# Mutating an antibody Fv against a DUF6916 family protein

The site on this DUF6916 family protein from Pokkaliibacter posed a problem of polar recognition. Its strands carried serines and threonines, with lysine and arginine side chains nearby. Such groups are well solvated, so a binder must repay the cost of displacing their water.

Target sequence: MTIPVDLSIVSHEDFHKVLGNTFVVENTGIECTLTSVSARKPHPDLPRTPFSLTFTSNSKAILPQGTYHLINPDLPDLSIFIVPIKEEQTGIVYQAVFN

Starting Fv: VH: DVQLQESGPSLVKPSQTLSLTCSVTGDSVTSDEWSWIRKFPGNRLEYMGYVDLDGDTYYNPSLKSRISITRDTSKNQYYLDLNSVTTEDTATYYCANGNGQYWGQGTLVTVSA VL: DIVLTQSPATLSVTPGNSVSLSCRASQSIYNGLHWYQQKSHESPRLLIKFTNKLESGIPSRFSGSGSGTDFTLSINSVETEDFGMYFCQQLFDDPYTFGGGTKLEIK

A model of the two together, with the target as the first chain:
Amino acid sequence: MTIPVDLSIVSHEDFHKVLGNTFVVENTGIECTLTSVSARKPHPDLPRTPFSLTFTSNSKAILPQGTYHLINPDLPDLSIFIVPIKEEQTGIVYQAVFN
Amino acid sequence: DVQLQESGPSLVKPSQTLSLTCSVTGDSVTSDEWSWIRKFPGNRLEYMGYVDLDGDTYYNPSLKSRISITRDTSKNQYYLDLNSVTTEDTATYYCANGNGQYWGQGTLVTVSA
Amino acid sequence: DIVLTQSPATLSVTPGNSVSLSCRASQSIYNGLHWYQQKSHESPRLLIKFTNKLESGIPSRFSGSGSGTDFTLSINSVETEDFGMYFCQQLFDDPYTFGGGTKLEIK
Repeated sequence: MTIPVDLSIVSHEDFHKVLGNTFVVENTGIECTLTSVSARKPHPDLPRTPFSLTFTSNSKAILPQGTYHLINPDLPDLSIFIVPIKEEQTGIVYQAVFN
Repeated sequence: DVQLQESGPSLVKPSQTLSLTCSVTGDSVTSDEWSWIRKFPGNRLEYMGYVDLDGDTYYNPSLKSRISITRDTSKNQYYLDLNSVTTEDTATYYCANGNGQYWGQGTLVTVSA
Repeated sequence: DIVLTQSPATLSVTPGNSVSLSCRASQSIYNGLHWYQQKSHESPRLLIKFTNKLESGIPSRFSGSGSGTDFTLSINSVETEDFGMYFCQQLFDDPYTFGGGTKLEIK
């Protein structure tokens, strides 16, 4: 398959279905759990409701902000821009924002 | 290491605004979602609302326009304002982070004439 | 609003025995369910995240299972410190809601 995954076709509802699931961050050796999905206020001029995600890793290793391939069997493979936002006792919390 | 502490009045008169403060230590108020939950007499829990990482708010429709949740990043606090209270708002009020890992000790607020 | 129905309302158990507590959702919430314990005069304590993920520091005798609309909290070999109230909470859709609770008490 040579067609890239189109992030414009995913919605916060797709991620609500996998809340709490583990995602593999490809080529990093790191796994993370989808720990929140926060839908923003809808706007009639927007093609979809904006939302944000948090992923909590199980490693103290910090991925620099950037785009990573996040793999979960219940979603298409996605390239998601994530930003480390805080350190927890056993891992790191990352945020992704979708407009 | 994260600690939450509610503060505010324990007695409020009907029709007044209930105002509570949650002081957060061990984490930044901008690094998590922060919620207010209350427990009525009889052990019923109600999720009142939250403020997200970007400062956007989400409120239980049962509270309609009576509720406001705000935060102050310089004080590392967030707040509950509940307008036009009645005796049915008597409850123990808790602050908590979004995933429910950390809770304050709770504060009983009685609404009585 | 998504209604969570917990059963039984009260469960009496002799320490050392195992129990299961039920939480049923009025619509599918997939895996978006947490379990809390609340003892008298204490704040709720998170036990299980996202249906089956044990919170750090919680004894392994607690476990969660289920999906969709039917969820179970299991406690193997109940200890005296386990008595109290247990609540489920859904985090799938706004407003987030809690179940009515199950009281676990000594038989």

All structures and binding effects described here were computed, and nothing was measured. Numbering runs sequentially along each chain, and binder residues are marked VH or VL. Each step was compared with the baseline, the best design up to that point.

In the starting model, VH D27 and D32 formed salt bridges with target K86, which also hydrogen bonded to the backbone of VH S31. VH D54 and D56 paired with target R40, VH D52 bonded to target S38, and VH Y58 engaged target A39 and R40. VL F50 covered target L19, G20 and T35, while VL K53 reached target G20 and T33. VL Y30 lay against target K17, and VL F92 against target H16.

## Step 1: VL N31K

VL N31K was predicted to be harmless but no improvement, so the baseline stayed. In CDR-L1, the lysine only grazed target L19 and N21, as the asparagine had. VL K53 gained a hydrogen bond to target T22 without evident benefit.

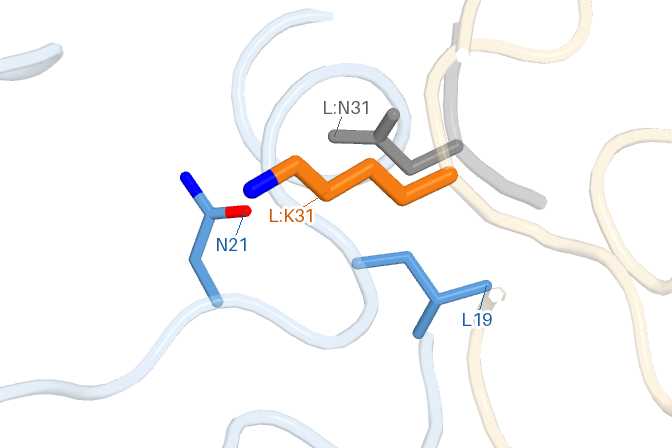
VL N31K is shown near target L19 and N21, with the old side chain gray, the new one orange and target residues blue. In every panel, a dashed line is a polar contact in that particular model; some don't hold up in repeat predictions, and the text doesn't count them.

## Step 2: VH E33K, VH Y50E and VL Y30L

VH E33K, VH Y50E and VL Y30L came out far behind in the prediction. Previously, VH E33 had skimmed target S36 and S38, VH Y50 had brushed target S38, and VL Y30 had rested on target K17. The variant could not be placed reliably, and the effects of altered charge and a missing ring could not be separated.

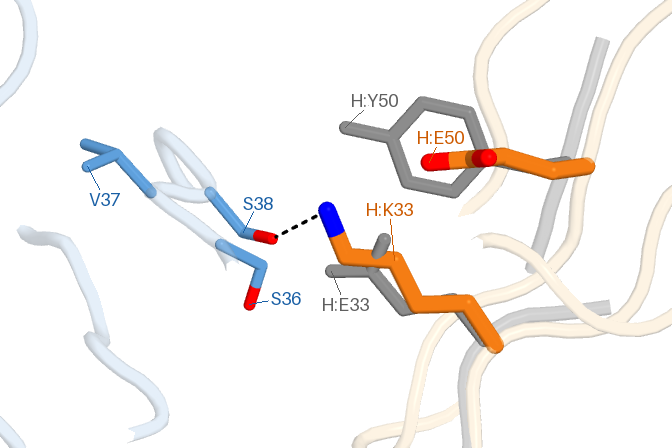
VH E33K and VH Y50E are shown with target S36, V37 and S38.

## Step 3: VH S31Y, VH T57P and VL N31I

Together, VH S31Y, VH T57P and VL N31I were computed to be unfavorable. The CDR-H1 tyrosine packed against target K86 but lacked the serine's backbone hydrogen bond. VH P57 gave up a faint contact with target K41, VL I31 settled against target G20, and VL K53 again bonded to target T22. The lost backbone bond or the proline's constraint on CDR-H2 may have outweighed these gains.

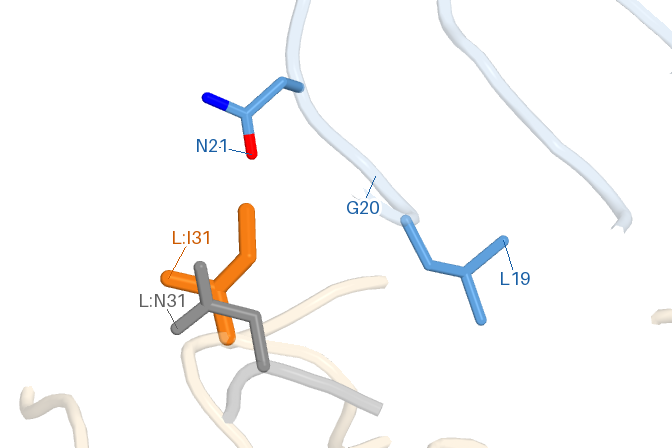
VL N31I is shown with target L19, G20 and N21.

## Step 4: VL N31K and VL F92Y

VL N31K with VL F92Y came out level in the prediction and was not kept. In CDR-L3, tyrosine preserved both the packing and the backbone hydrogen bond to target H16, as suits a similar ring. VL K31 stayed marginal beside target L19, and VH Y58 lost its packing against target R40.

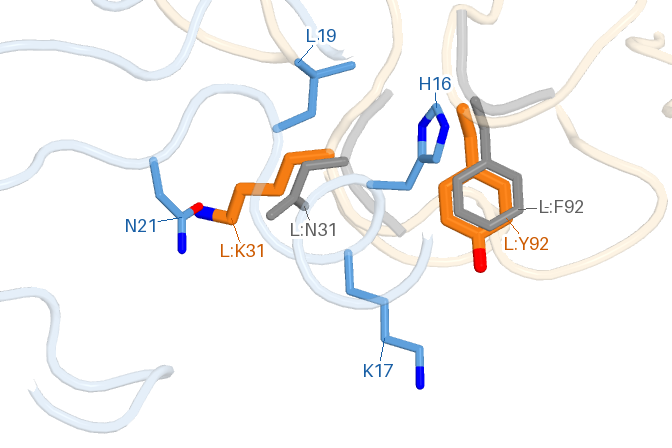
VL F92Y and VL N31K are shown with target H16, K17, L19 and N21.

## Step 5: VL F50L

VL F50L was predicted to be very harmful. The CDR-L2 phenylalanine had lain across target L19, G20 and T35, whereas the leucine variant had no dependable binding pose. Glycine leaves the backbone exposed, and a flat ring probably covered that surface better than a branched side chain could.

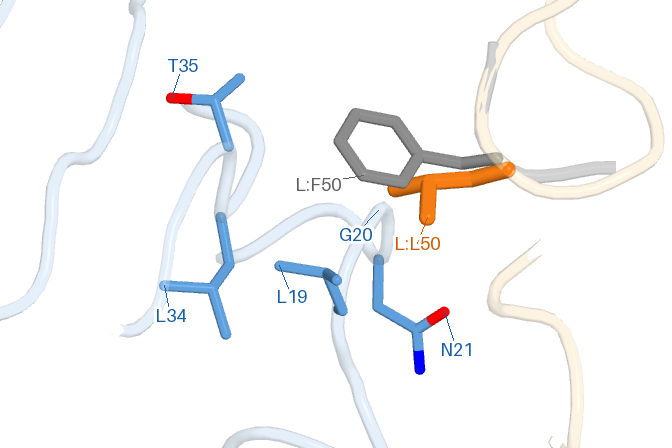
VL F50L, laid onto the earlier design's pose, is shown with target L19, G20, N21, L34 and T35.

## Step 6: VH S31T, VL F92Y and VL D94E

VH S31T, VL F92Y and VL D94E came out ahead in the prediction and entered the baseline. VH T31 kept the backbone hydrogen bond to target K86 and added packing, plausibly through its extra methyl group. VL Y92 held target H16 as before, and neither acid at VL 94 made a lasting contact. VH Y58 lost its bonds to the backbone of target A39 and R40, along with its packing against A39. The threonine offered the most visible explanation, but its effect was not isolated.

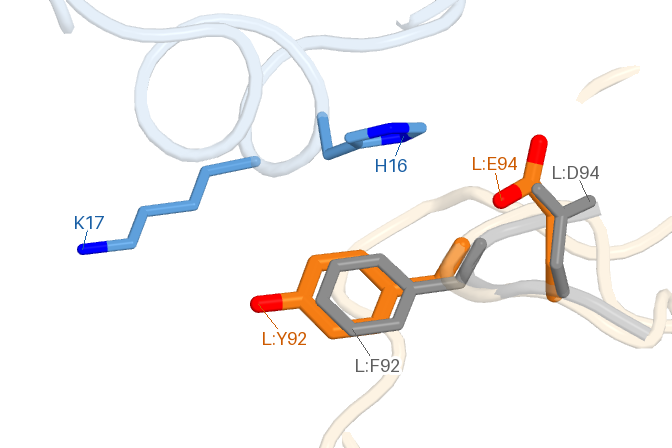
VL F92Y and VL D94E are shown with target H16 and K17.

## Step 7: VH T31I and VH D54N

The pair VH T31I and VH D54N was computed to be strongly unfavorable. Isoleucine still lay against target K86, but the backbone hydrogen bond was gone. In CDR-H2, the neutral asparagine stayed against target R40 without the aspartate's salt bridge. Packing alone apparently could not replace these polar interactions, though either mutation might have dominated.

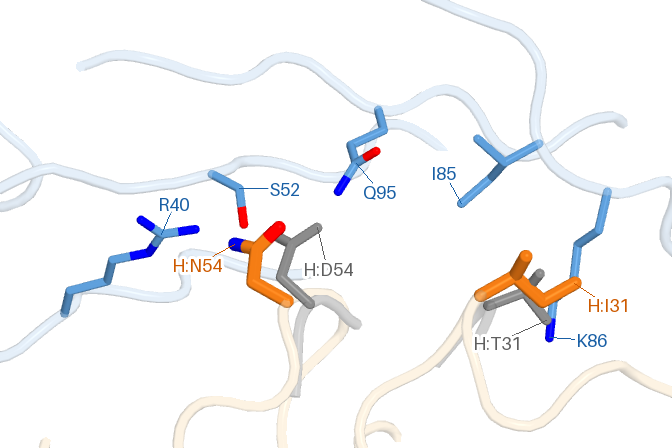
VH D54N and VH T31I are shown with target R40, S52, I85, K86 and Q95.

## Step 8: VH Y50H and VL N31K

VH Y50H with VL N31K was predicted to be helpful, and both were carried forward. VH Y50 had brushed target S38 and A39, while histidine made no persistent contact. VL K31 traded the asparagine's hydrogen bond to target N21 for glancing contact with target L19 and N21. Nearby, VL F50 extended onto target T33 and VL K53 bonded to target T22. The benefit may have been indirect, and although VL N31K had been neutral earlier, neither mutation was tested alone on this baseline.

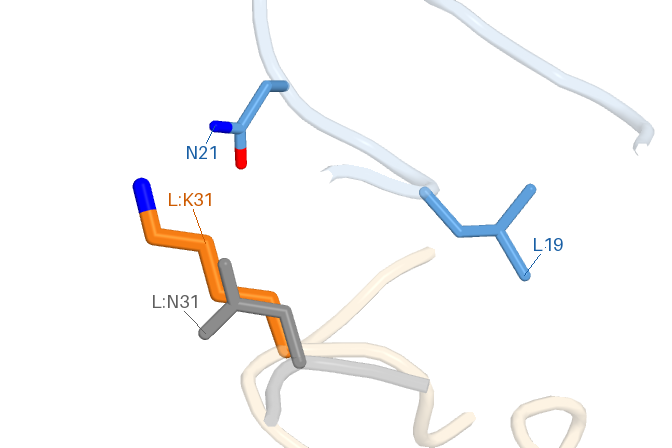
VL N31K is shown with target L19 and N21.

## Step 9: VL Y30E

VL Y30E fell far behind in the prediction. Like the tyrosine, the glutamate lay against target K17, but it formed no salt bridge. VH T31 lost its backbone bond to target K86, and VL F50 slipped off target T33. A ring along the lysine's hydrocarbon stem may have steadied the whole pose better than an opposite charge did.

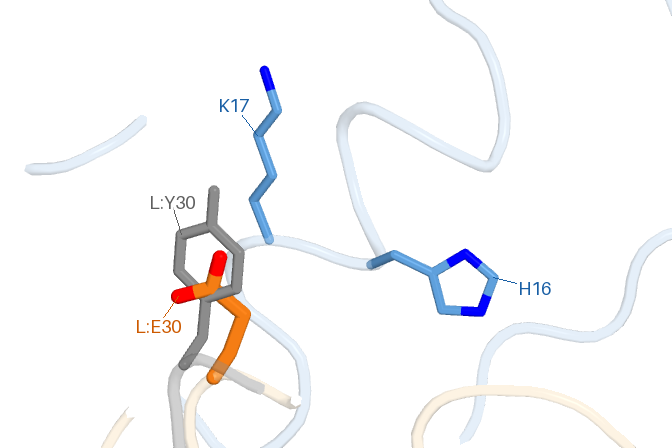
VL Y30E is shown with target H16 and K17.

## Step 10: VH T31S, VH H50Y and VL Y92F

The reversions VH T31S, VH H50Y and VL Y92F were computed to be highly unfavorable. Serine barely reached target K86, losing the threonine's packing and backbone bond. VL F92 still rested on target H16 but without its backbone bond, and VH 50 remained out of steady contact. VH N99 also lost a hydrogen bond to the backbone of target T35. This supported the baseline residues as a group without singling one out.

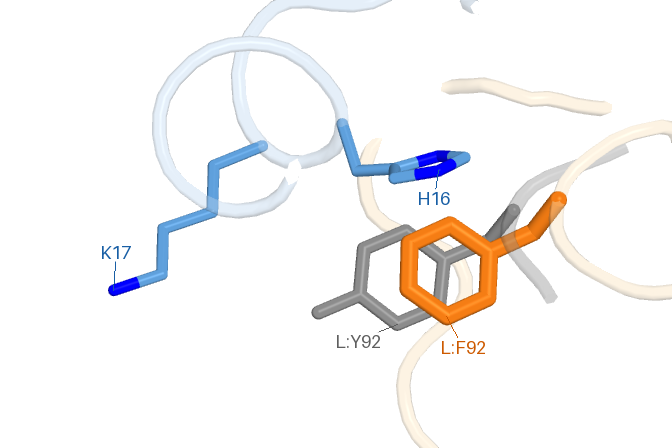
VL Y92F is shown with target H16 and K17.

## Step 11: VL K53N

VL K53N was predicted to be harmful. The CDR-L2 lysine had bonded to target T22 and lain along target T33, whereas asparagine only grazed target G20, probably being too short to do the same. VL F50 also lost contact with target T33, and a hydrogen bond gained between VH D52 and target S38 did not compensate.

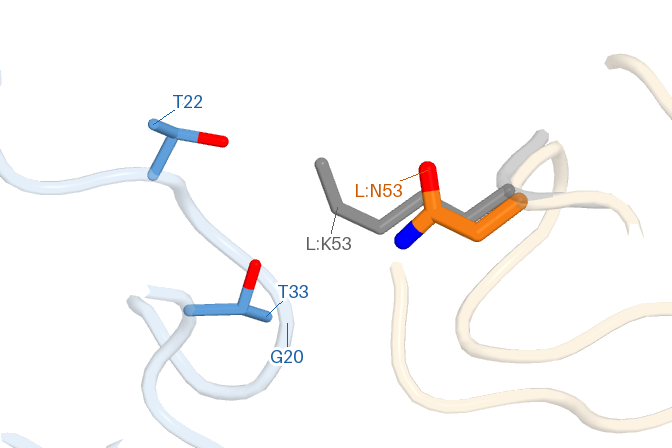
VL K53N is shown with target G20, T22 and T33.

## Step 12: VL F50G

With VL F50G, the design came out far behind in the prediction. The ring that had covered target L19, G20, T33 and T35 was gone, and no reliable pose emerged. Alongside the leucine result, this suggested that the broad aromatic face anchored CDR-L2.

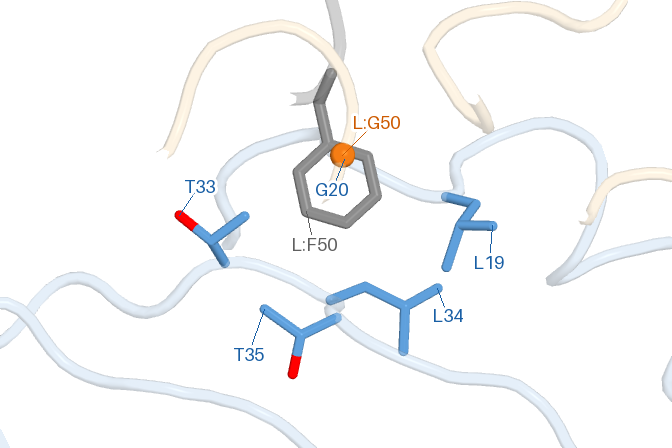
VL F50G is shown with target L19, G20, T33, L34 and T35.

## Step 13: VH N99Y and VL S56H

Combining VH N99Y and VL S56H was computed to be unfavorable. In CDR-H3, tyrosine replaced the hydrogen bond to the backbone of target T35 with packing. VL H56 pressed against target Q89 and T90, which serine had only skimmed, and bonded to Q89. These richer contacts did not explain the decline, though tyrosine's bulk or the cost of desolvation might have contributed.

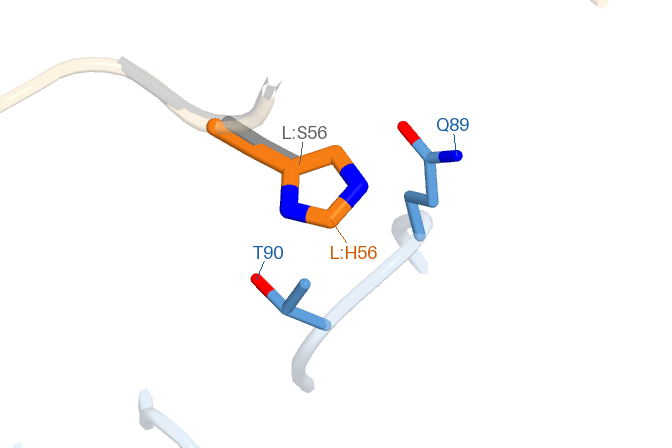
VL S56H is shown with target Q89 and T90.

## Step 14: VH N99L and VL Y96F

VH N99L and VL Y96F were predicted to be harmless, with no gain, and the baseline stood. Leucine also exchanged the bond to target T35 for packing, while VL F96 lost the tyrosine's faint contact with target V37. That hydrogen bond therefore seemed replaceable, unless the mutations offset each other.

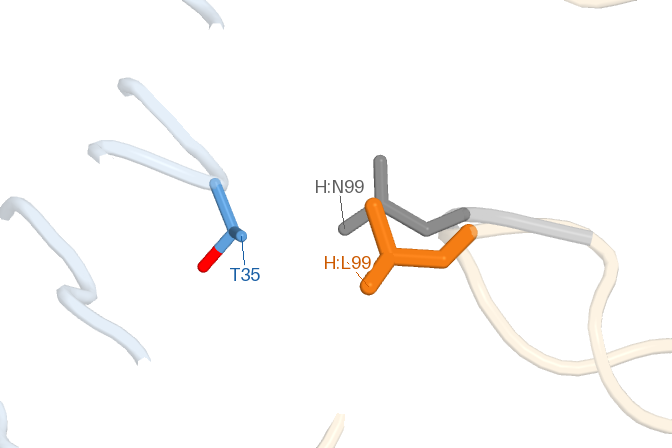
VH N99L is shown with target T35.

## Step 15: VH Q101I and VL Y30V

VH Q101I plus VL Y30V came out behind in the prediction. VH 101 remained barely in reach of target E88, and VL V30 touched target V18 as well as K17. VH N99 switched its hydrogen bond from target T35 to E88, and VH T31 lost its backbone bond to target K86. That distant loss echoed step 9, hinting that removing the VL Y30 ring shifted the pose.

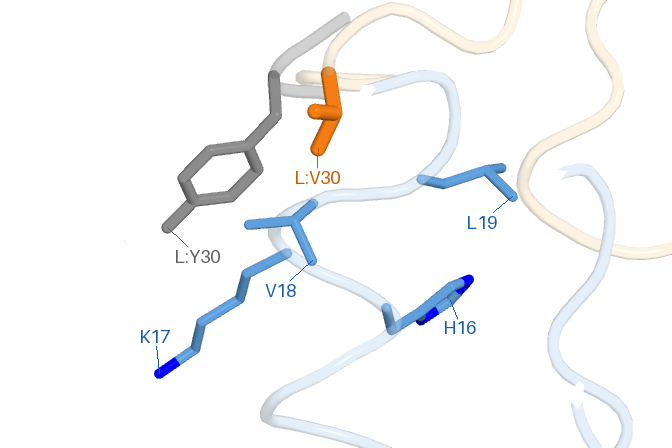
VL Y30V is shown with target H16, K17, V18 and L19.

## Step 16: VL Y96R

VL Y96R was computed to be favorable and joined the baseline. The CDR-L3 tyrosine had brushed target V37, while arginine made no steady contact with the target. VL Y92 gained packing against target K17, so the loop may have settled differently, but direct contacts left the benefit unexplained.

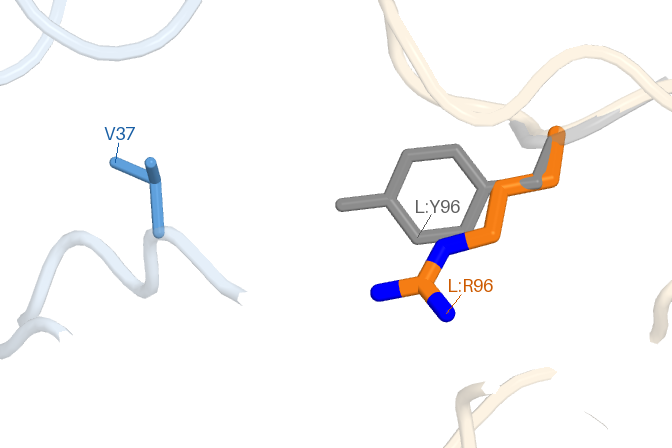
VL Y96R is shown with target V37.

## The final design and what the target wanted

The best design came from step 16 and was far ahead of the start in the prediction. It carried VH S31T and Y50H with VL N31K, F92Y, D94E and Y96R, and its interface was modelled with confidence.

Final Fv: VH: DVQLQESGPSLVKPSQTLSLTCSVTGDSVTTDEWSWIRKFPGNRLEYMGHVDLDGDTYYNPSLKSRISITRDTSKNQYYLDLNSVTTEDTATYYCANGNGQYWGQGTLVTVSA VL: DIVLTQSPATLSVTPGNSVSLSCRASQSIYKGLHWYQQKSHESPRLLIKFTNKLESGIPSRFSGSGSGTDFTLSINSVETEDFGMYFCQQLYDEPRTFGGGTKLEIK

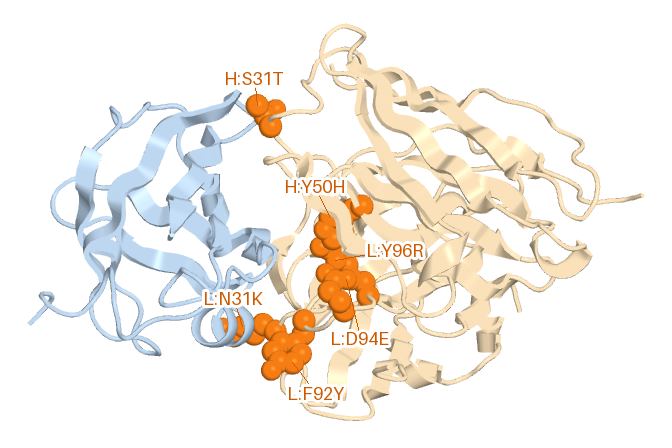
The final complex is shown with the target pale blue, the binder pale orange and side chains that differ from the start as orange spheres.

On VL, the predictions favored aromatic faces: VL F50 across target L19, G20, T33 and T35, VL Y30 against target K17, and VL Y92 against target H16 and K17. They also favored the long side chain of VL K53, which reached target T22 and T33.

On VH, they favored acids facing the basic residues, with VH D27 and D32 at target K86 and VH D56 at target R40, although these were never mutated. The VH D54 salt bridge was absent from the final model, leaving its importance uncertain. Threonine suited VH 31, packing against target I85 and K86 while keeping its backbone hydrogen bond, and every variant that lost this bond fell behind. VH H50 and VL R96 arrived in favorable steps without steady target contacts, so positions bordering the interface also merited attention.

The predictions argued against removing the rings at VL 30 and VL 50, shortening VL K53 and, less certainly, enlarging VH 31 beyond threonine. Neither an opposite charge nor added packing guaranteed better predicted binding.